# Interface edits in a nanobody designed against a VapC ribonuclease

The target was a VapC toxin family PIN domain ribonuclease from Pseudomonadota.

Target sequence: MAFVVDNSVVVGWHLSSQTTAYSDSVLKAMVTNTAHVPGLWVLEFSNVMRKALLAKKITQSRCQEIFLMQKSLALSVHPDVSDPAENLALAMRYQLSSYDAAYLELAMRLHLPVATSDGALRDASVAAGVGVFTPK

Starting nanobody, numbered sequentially: QVQLQESGGGLVQAGGSLRLSCAASGSISSIIFIGWYRQAPGKQRELVAHSNIGGAAVYADSVKGRFTISRDNAKNTVYLQMNSLKPEDTAVYYCNAILVTSSGTLEAYWGQGTQVTVSS

Predicted structure:
Amino acid sequence: MAFVVDNSVVVGWHLSSQTTAYSDSVLKAMVTNTAHVPGLWVLEFSNVMRKALLAKKITQSRCQEIFLMQKSLALSVHPDVSDPAENLALAMRYQLSSYDAAYLELAMRLHLPVATSDGALRDASVAAGVGVFTPK
Amino acid sequence: QVQLQESGGGLVQAGGSLRLSCAASGSISSIIFIGWYRQAPGKQRELVAHSNIGGAAVYADSVKGRFTISRDNAKNTVYLQMNSLKPEDTAVYYCNAILVTSSGTLEAYWGQGTQVTVSS
């Protein structure tokens, strides 16, 4: 099976303060599933790590280990293909931020459900017909 | 606590084959990924092959078609069959396991490494 994964879920796999029962359940599903992210995920994840380093929530050594583990998780990173007008149209259609619309666009293009606990992206995923990834 | 023990490294001529083994012991029920990284002198540690428990494998482009990862879940052991070895494959090979902790986060464990040297 496969799914598109929201950055906040991925962050919950590495930062215990961000971990939820849902992020844990999605992580355990990685045993038998592949996860996909839009290209902007690279910037979102890197920025979360940058903030965690500055706040001393992780060490440099821990951050390096997190990036090595990300290689093993083999998240499939997809270049964004939408131009700004297409992204805006999707964001307005489904009442999302432009960032969340990139996740929804990828899910629609791949015909995959979205792993998210964000209410707006969850509702949009249902409305767009791709659905929400429910582990277990 | 997980412990990882590599074996099977050594000196081999270019074109030859080696089979690496990594036996996992300890609190192994939480392992979700296991496999191999390598580090050549002066280079950063890089992924070679990793496998989830479900059997899906990821390979570095430089080893695809030459290396095969396999697992014996009953023995908690992962293998790396390395065929058509090249001098560029010379490195210390590290077994790596990724676990889910009780708090729902990831932790990595590493073996001590086994040297593979491919002579021309």

All structures and outcomes described here were computed predictions, not measurements of binding.

## N52S and T105V

Binder Asn52, in CDR2, had hydrogen-bonded to the backbone of target Met30 and Val31, and Thr105, in CDR3, had touched target Trp13 and Ser16. Modelled in complex with the target, the N52S/T105V candidate was seemingly a stronger binder than the starting design and became the parent sequence. Ser52 kept the Val31 bond, and Val105 met target His14 and Ser16, although binder Ala108 lost a backbone bond to target Glu65. Neither edit could be credited separately.

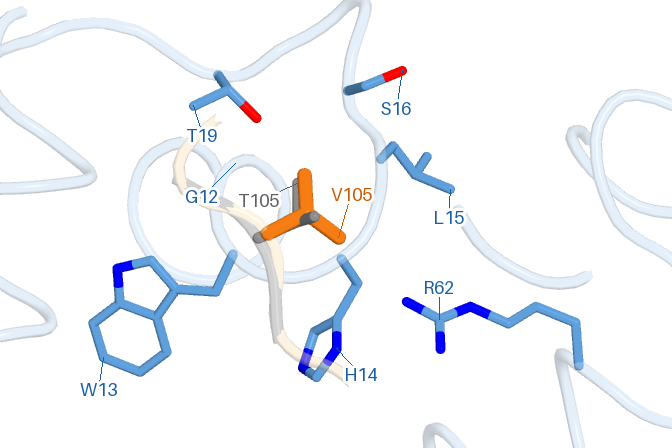
T105V, with the old side chain in gray, the new in orange, and target residues including Trp13, His14 and Ser16 in blue. Throughout, dashed lines are the polar contacts of just the one model drawn; some don't hold up in repeat predictions, and the text doesn't count them.

## A56I and S103R

Binder Ala56 (CDR2) had made no steady contact, and Ser103 (CDR3) had grazed target Thr19. With A56I and S103R, predicted recognition of the target improved, and both edits were carried forward. Ile56 lay against target Thr32, Asn33 and Thr34, where a helix gives way to a strand. Arg103 remained peripheral, so the added packing of isoleucine was the likelier cause.

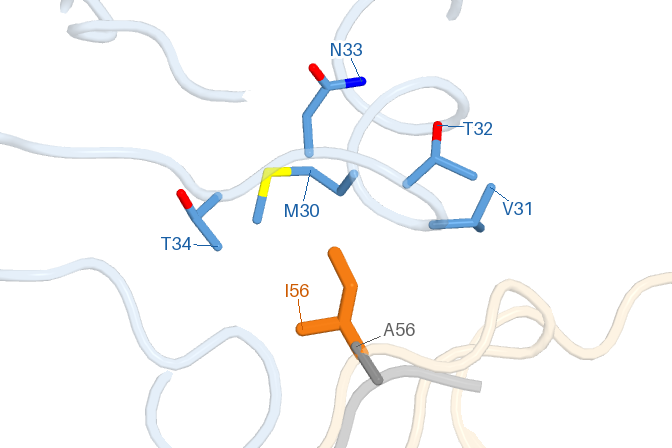
A56I beside target Thr32, Asn33 and Thr34.

## I32M and G54I

Binder Ile32 (CDR1) had rested on target Leu27 and Val31, while Gly54 (CDR2) had skimmed target Val31 and Thr32. Given I32M and G54I, the candidate was expected to fall short of the parent sequence in binding and was dropped. Met32 added target Lys28 and Ile54 made fuller contact, but binder Ile53 lost Val31 and Ile56 lost target Asn33. The extra bulk may have displaced these neighbours.

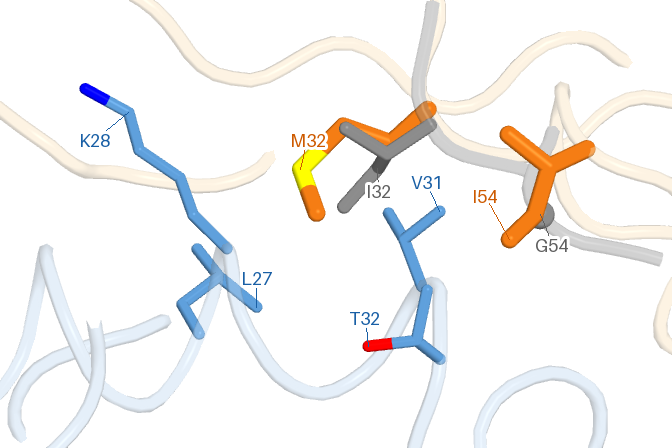
I32M and G54I with target Leu27, Lys28, Val31 and Thr32.

## G55Y and N96R

Binder Gly55 (CDR2) and Asn96 (CDR3) had only brushed target Val31 and Ser72, respectively. The modelled G55Y/N96R candidate appeared a much weaker binder and was discarded. Tyr55 engaged Val31, and Arg96 reached target Leu68 and hydrogen-bonded to Ser72. However, binder Phe33 left target Met30 and Leu73, suggesting that the additions cost existing hydrophobic packing.

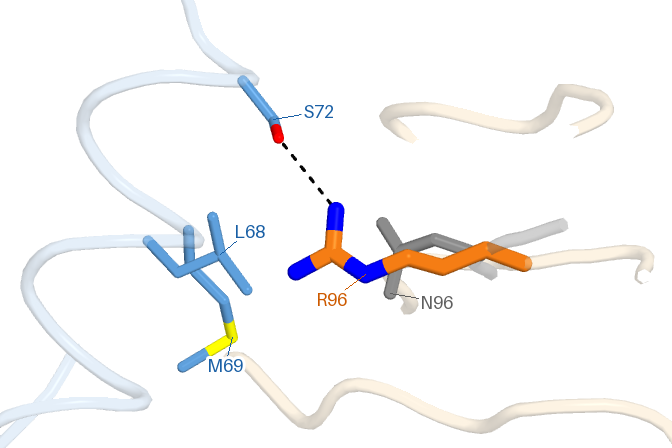
N96R near target Leu68, Met69 and Ser72.

## G104I and L106I

In CDR3, Gly104 had made only glancing contacts. Binder Leu106 had nestled among target Trp13, Leu27, Met69 and Leu73, its backbone hydrogen-bonded to Trp13 and Arg62. With G104I and L106I, predicted recognition was far poorer than in the parent sequence, which was retained. Ile104 remained marginal, while Ile106 kept only Leu27 and Met69 and lost the backbone bonds. Branching close to the backbone may have suited this site poorly.

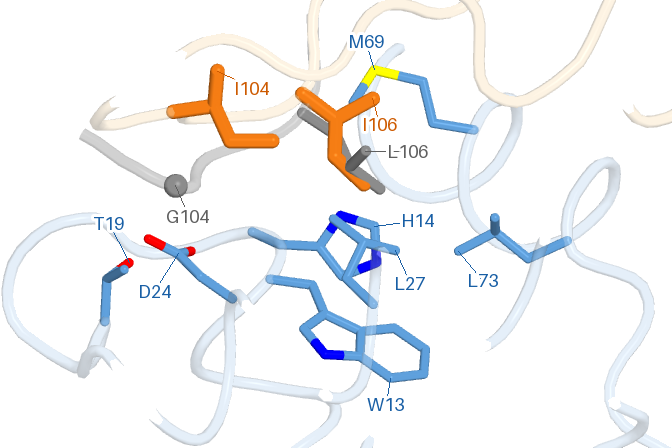
L106I and G104I with target residues including Trp13, Leu27, Met69 and Leu73.

## S52Y and A108Y

Binder Ser52 had bonded to the backbone of target Val31, and Ala108 (CDR3) had sat against target Glu65 and Met69. Given S52Y and A108Y, binding was expected to fall far below that of the parent sequence, and neither was kept. The nanobody docked differently, with Tyr52 against target Met30, Ser72 and Leu73, and Tyr108 just reaching target Asp24. The original arrangement probably lacked room for one or both rings.

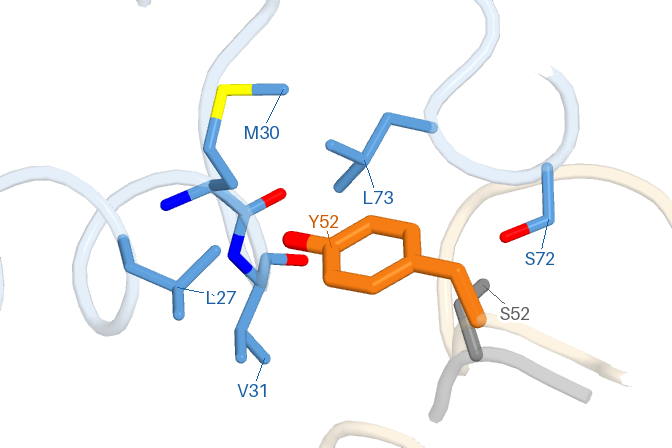
S52Y near target Met30, Val31, Ser72 and Leu73, with the old binder laid onto the new pose.

## L106R and E107Q

Binder Leu106 had occupied its hydrophobic site, while Glu107 had lightly touched target Arg62 and Met69. In the model, the L106R/E107Q candidate seemed a far weaker binder and was set aside. Arg106 retained target Trp13 and formed a salt bridge with target Asp24, Gln107 made no steady contact, and the pose shifted. The charge pair apparently could not replace leucine's nonpolar packing.

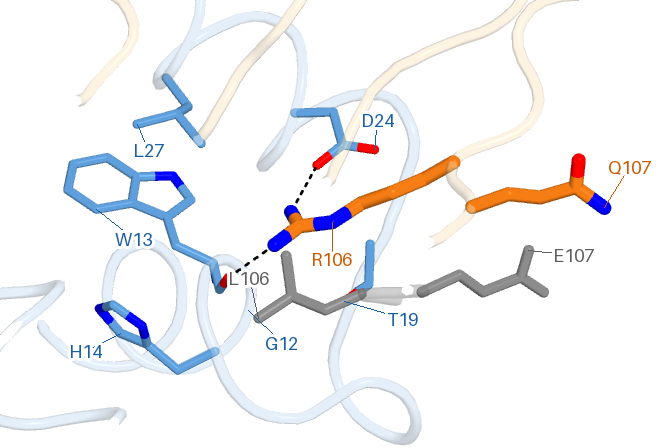
L106R and E107Q near target Trp13, Asp24 and Leu27, with the old binder laid onto the new pose.

## I32V and G104L

Binder Ile32 had contacted target Leu27 and Val31, and Gly104 had grazed target residues including Thr19 and Asp24. With I32V and G104L, predicted recognition roughly equalled that of the parent sequence, which stayed in place. Val32 lost Leu27, whereas Leu104 settled against Thr19 and Asp24, possibly offsetting the loss. This tolerance of bulk at 104 pointed to L106I as the likelier liability in G104I/L106I.

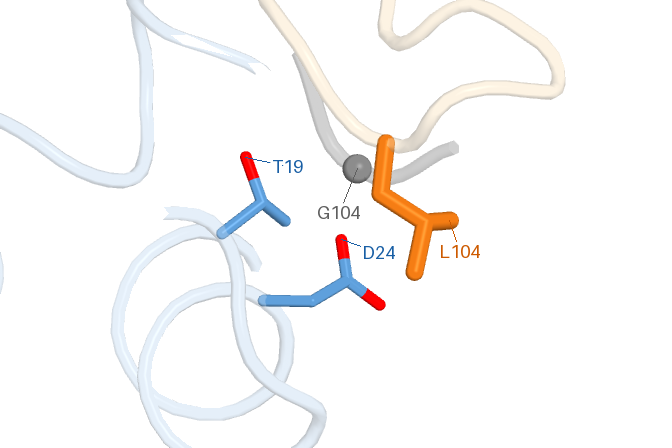
G104L beside target Thr19 and Asp24.

## I53S and V100I

Binder Ile53 (CDR2) had leaned on target Val31, and Val100 (CDR3) on target Leu27. Given I53S and V100I, the candidate was expected to bind about as well as the parent sequence and was not adopted. Ser53 nearly lost Val31, while Ile100 added target Lys28. Losses and gains along this helix may have cancelled.

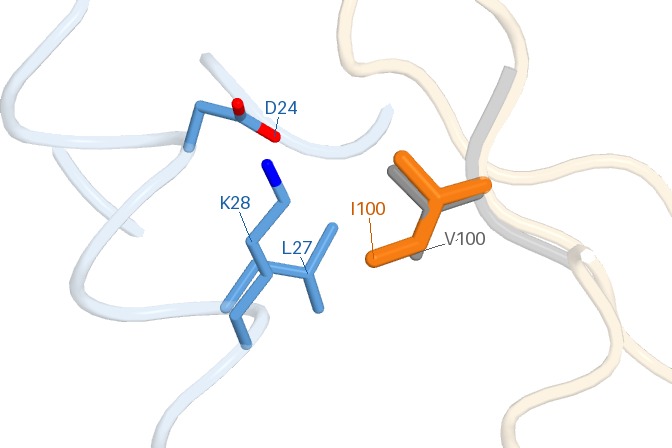
V100I with target Asp24, Leu27 and Lys28.

## V58I, V100L and A108S

Binder Val58 (CDR2) had touched target Ala74, Val100 target Leu27, and Ala108 target Glu65 and Met69. Modelled with V58I, V100L and A108S, the candidate was seemingly no different as a binder, so the parent sequence stood. Ile58 added target Ser72, Leu100 added target Lys28, and Ser108 hydrogen-bonded to Glu65. The contacts did not explain the lack of a gain.

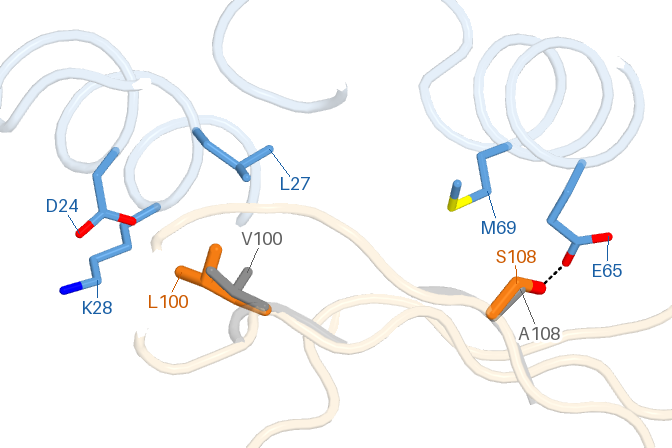
V100L and A108S with target Leu27, Lys28, Glu65 and Met69.

## S52N and I56G

Binder Ser52 had engaged target Val31, and Ile56 had covered target Thr32 through Thr34. With S52N and I56G, computed recognition was much poorer, and the edits were rejected. Asn52 kept the backbone bond to Val31, but Gly56 made no steady contact. Losing the isoleucine side chain was the likelier cause, consistent with the earlier gain when it was introduced.

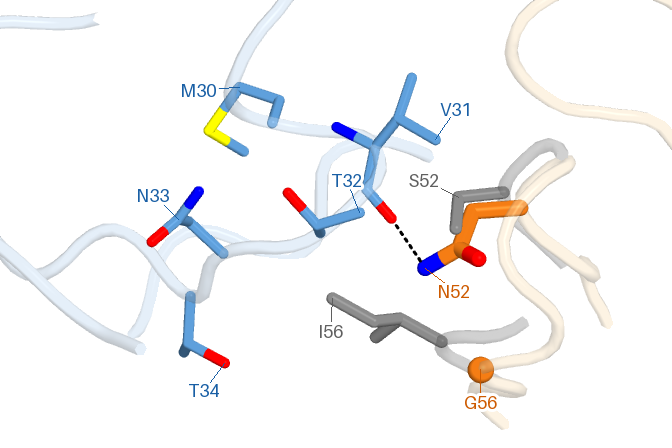
I56G and S52N alongside target Met30 through Thr34.

## S52I, I98T and G104H

Binder Ser52 had bonded to target Val31, Ile98 (CDR3) had pressed against target Met69, and Gly104 had been peripheral. Given S52I, I98T and G104H, the candidate was expected to bind far less well and was dropped. No reliable binding arrangement emerged. Removing the hydroxyl at 52 or adding polarity at 98 might have contributed, but neither was tested alone.

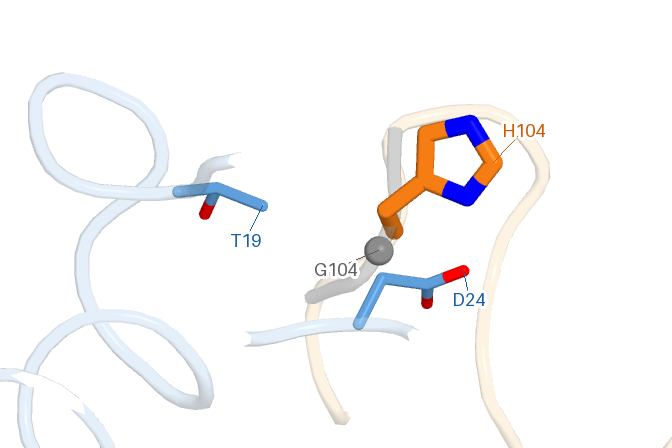
G104H with target Thr19 and Asp24.

## V105G and L106G

Binder Val105 had contacted target His14 and Ser16, next to the hydrophobic site holding binder Leu106. The modelled V105G/L106G candidate seemed a much weaker binder and was discarded. It could not be placed on the target with confidence. Adjacent glycines presumably removed packing and made CDR3 more flexible.

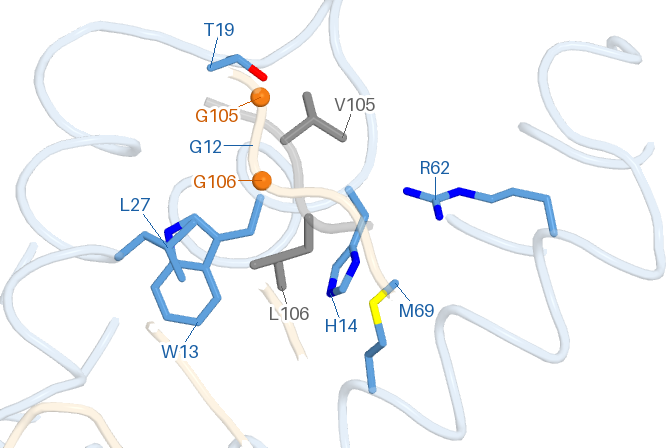
L106G and V105G near target Trp13, His14, Leu27 and Met69, with the candidate laid onto the earlier pose.

## L106F, E107H and A108V

Binder Leu106 had paired its backbone with that of target Trp13, Glu107 had been loosely engaged, and Ala108 had met target Glu65 and Met69. With L106F, E107H and A108V, predicted recognition was far poorer, and the parent sequence was kept. Phe106 abandoned target Trp13, Leu27 and Leu73, lying against target His14, Arg62, Ile66 and Met69. His107 had no steady partner, and Val108 lost Met69. The ring probably fitted leucine's site poorly.

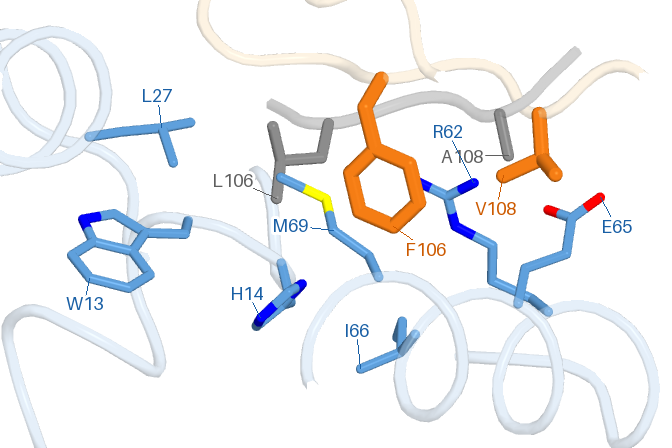
L106F and A108V with target residues including His14, Arg62, Glu65, Ile66 and Met69.

## G54W and A108N

Binder Gly54 had skimmed target Val31 and Thr32, and Ala108 had abutted target Glu65 and Met69. Given G54W and A108N, the candidate was expected to trail the parent sequence in binding and was not retained. In a different pose, Trp54 contacted target Met30, Leu73 and Ala74, while Asn108 was disengaged. Accommodating the indole may have reoriented the nanobody.

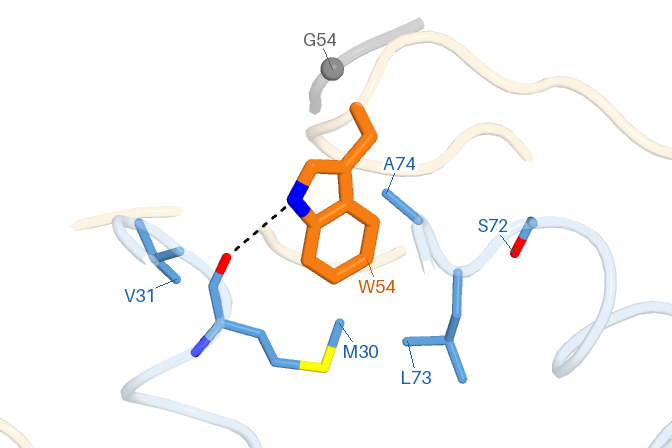
G54W near target Met30, Leu73 and Ala74, with the old binder laid onto the new pose.

## F33I and L106W

Binder Phe33 (CDR1) had rested on target Met30 and Leu73, and Leu106 among target Trp13, Leu27, Met69 and Leu73. As modelled, the F33I/L106W candidate appeared a far weaker binder and was set aside. Its placement was too uncertain to assign contacts. Tryptophan may have overfilled the leucine site, although loss of the Phe33 ring could also have mattered.

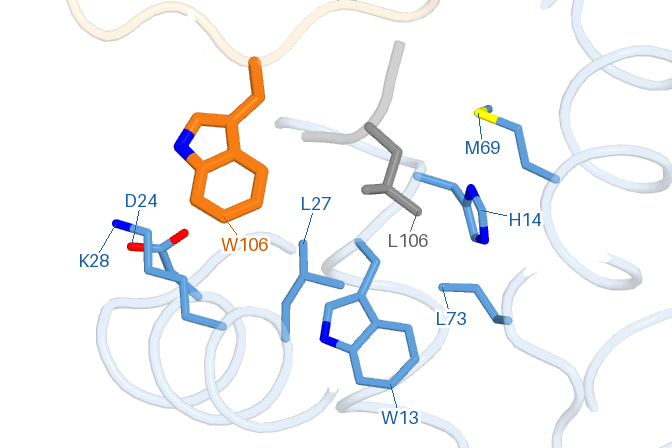
L106W near target Trp13, Leu27, Met69 and Leu73, with the candidate laid onto the earlier pose.

## I32L, I53V and A108S

Binder Ile32 had touched target Leu27 and Val31, Ile53 target Val31, and Ala108 target Glu65 and Met69. With I32L, I53V and A108S, predicted recognition improved over the parent sequence, and all were kept. Each position retained its partners, and Ser108 added a backbone hydrogen bond to Glu65, although binder Leu47 lost target Lys71 and Leu106 lost target Leu73. A subtly better fit was plausible, but A108S had also appeared in a neutral candidate and could not be credited alone.

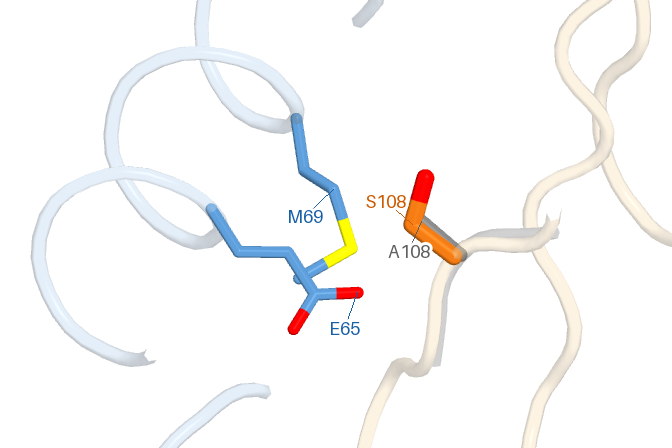
A108S beside target Glu65 and Met69.

## Final design and what the predictions favored

The best design combined I32L, N52S, I53V, A56I, S103R, T105V and A108S. Its interface was modelled confidently, and it was predicted to bind far better than the starting nanobody.

Final sequence: QVQLQESGGGLVQAGGSLRLSCAASGSISSILFIGWYRQAPGKQRELVAHSSVGGIAVYADSVKGRFTISRDNAKNTVYLQMNSLKPEDTAVYYCNAILVTSRGVLESYWGQGTQVTVSS

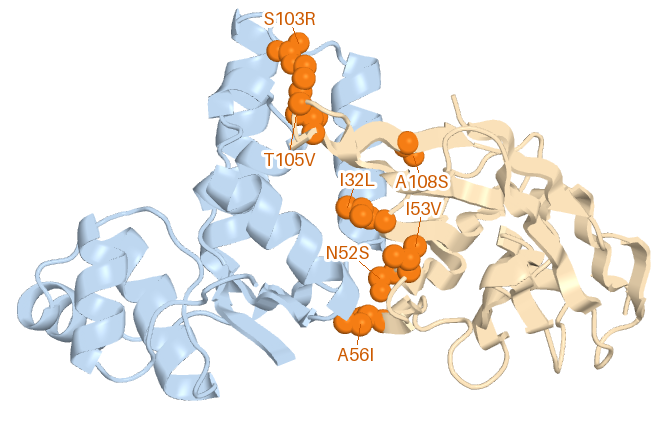
The final complex, with the target in pale blue, the binder in pale orange and side chains differing from the start as orange spheres.

The predictions favored moderately sized nonpolar side chains against the target's helices. Binder Leu106 appeared central, combining hydrophobic packing with backbone bonds to target Trp13 and Arg62. Every candidate replacing it fared far worse, though each carried other edits. Binder Leu32, Phe33, Val53, Ile98 and Val100 covered the surface formed by target Leu27, Met30, Val31, Met69 and Leu73, while Ile56 and Val105 extended the packing. Binder Tyr37, His50 and Trp110, never edited, engaged target Leu68 or Ser72.

The preferred designs had a small hydrogen-bonding residue at binder position 52, alanine or serine at 108, and glycine at 54 and 55. Positions 53, 58 and 100 tolerated some variation. The predictions argued against bulk at 52, 54 or 108, against stripping the side chain from 56, and against gaining new contacts at the expense of the established hydrophobic fit.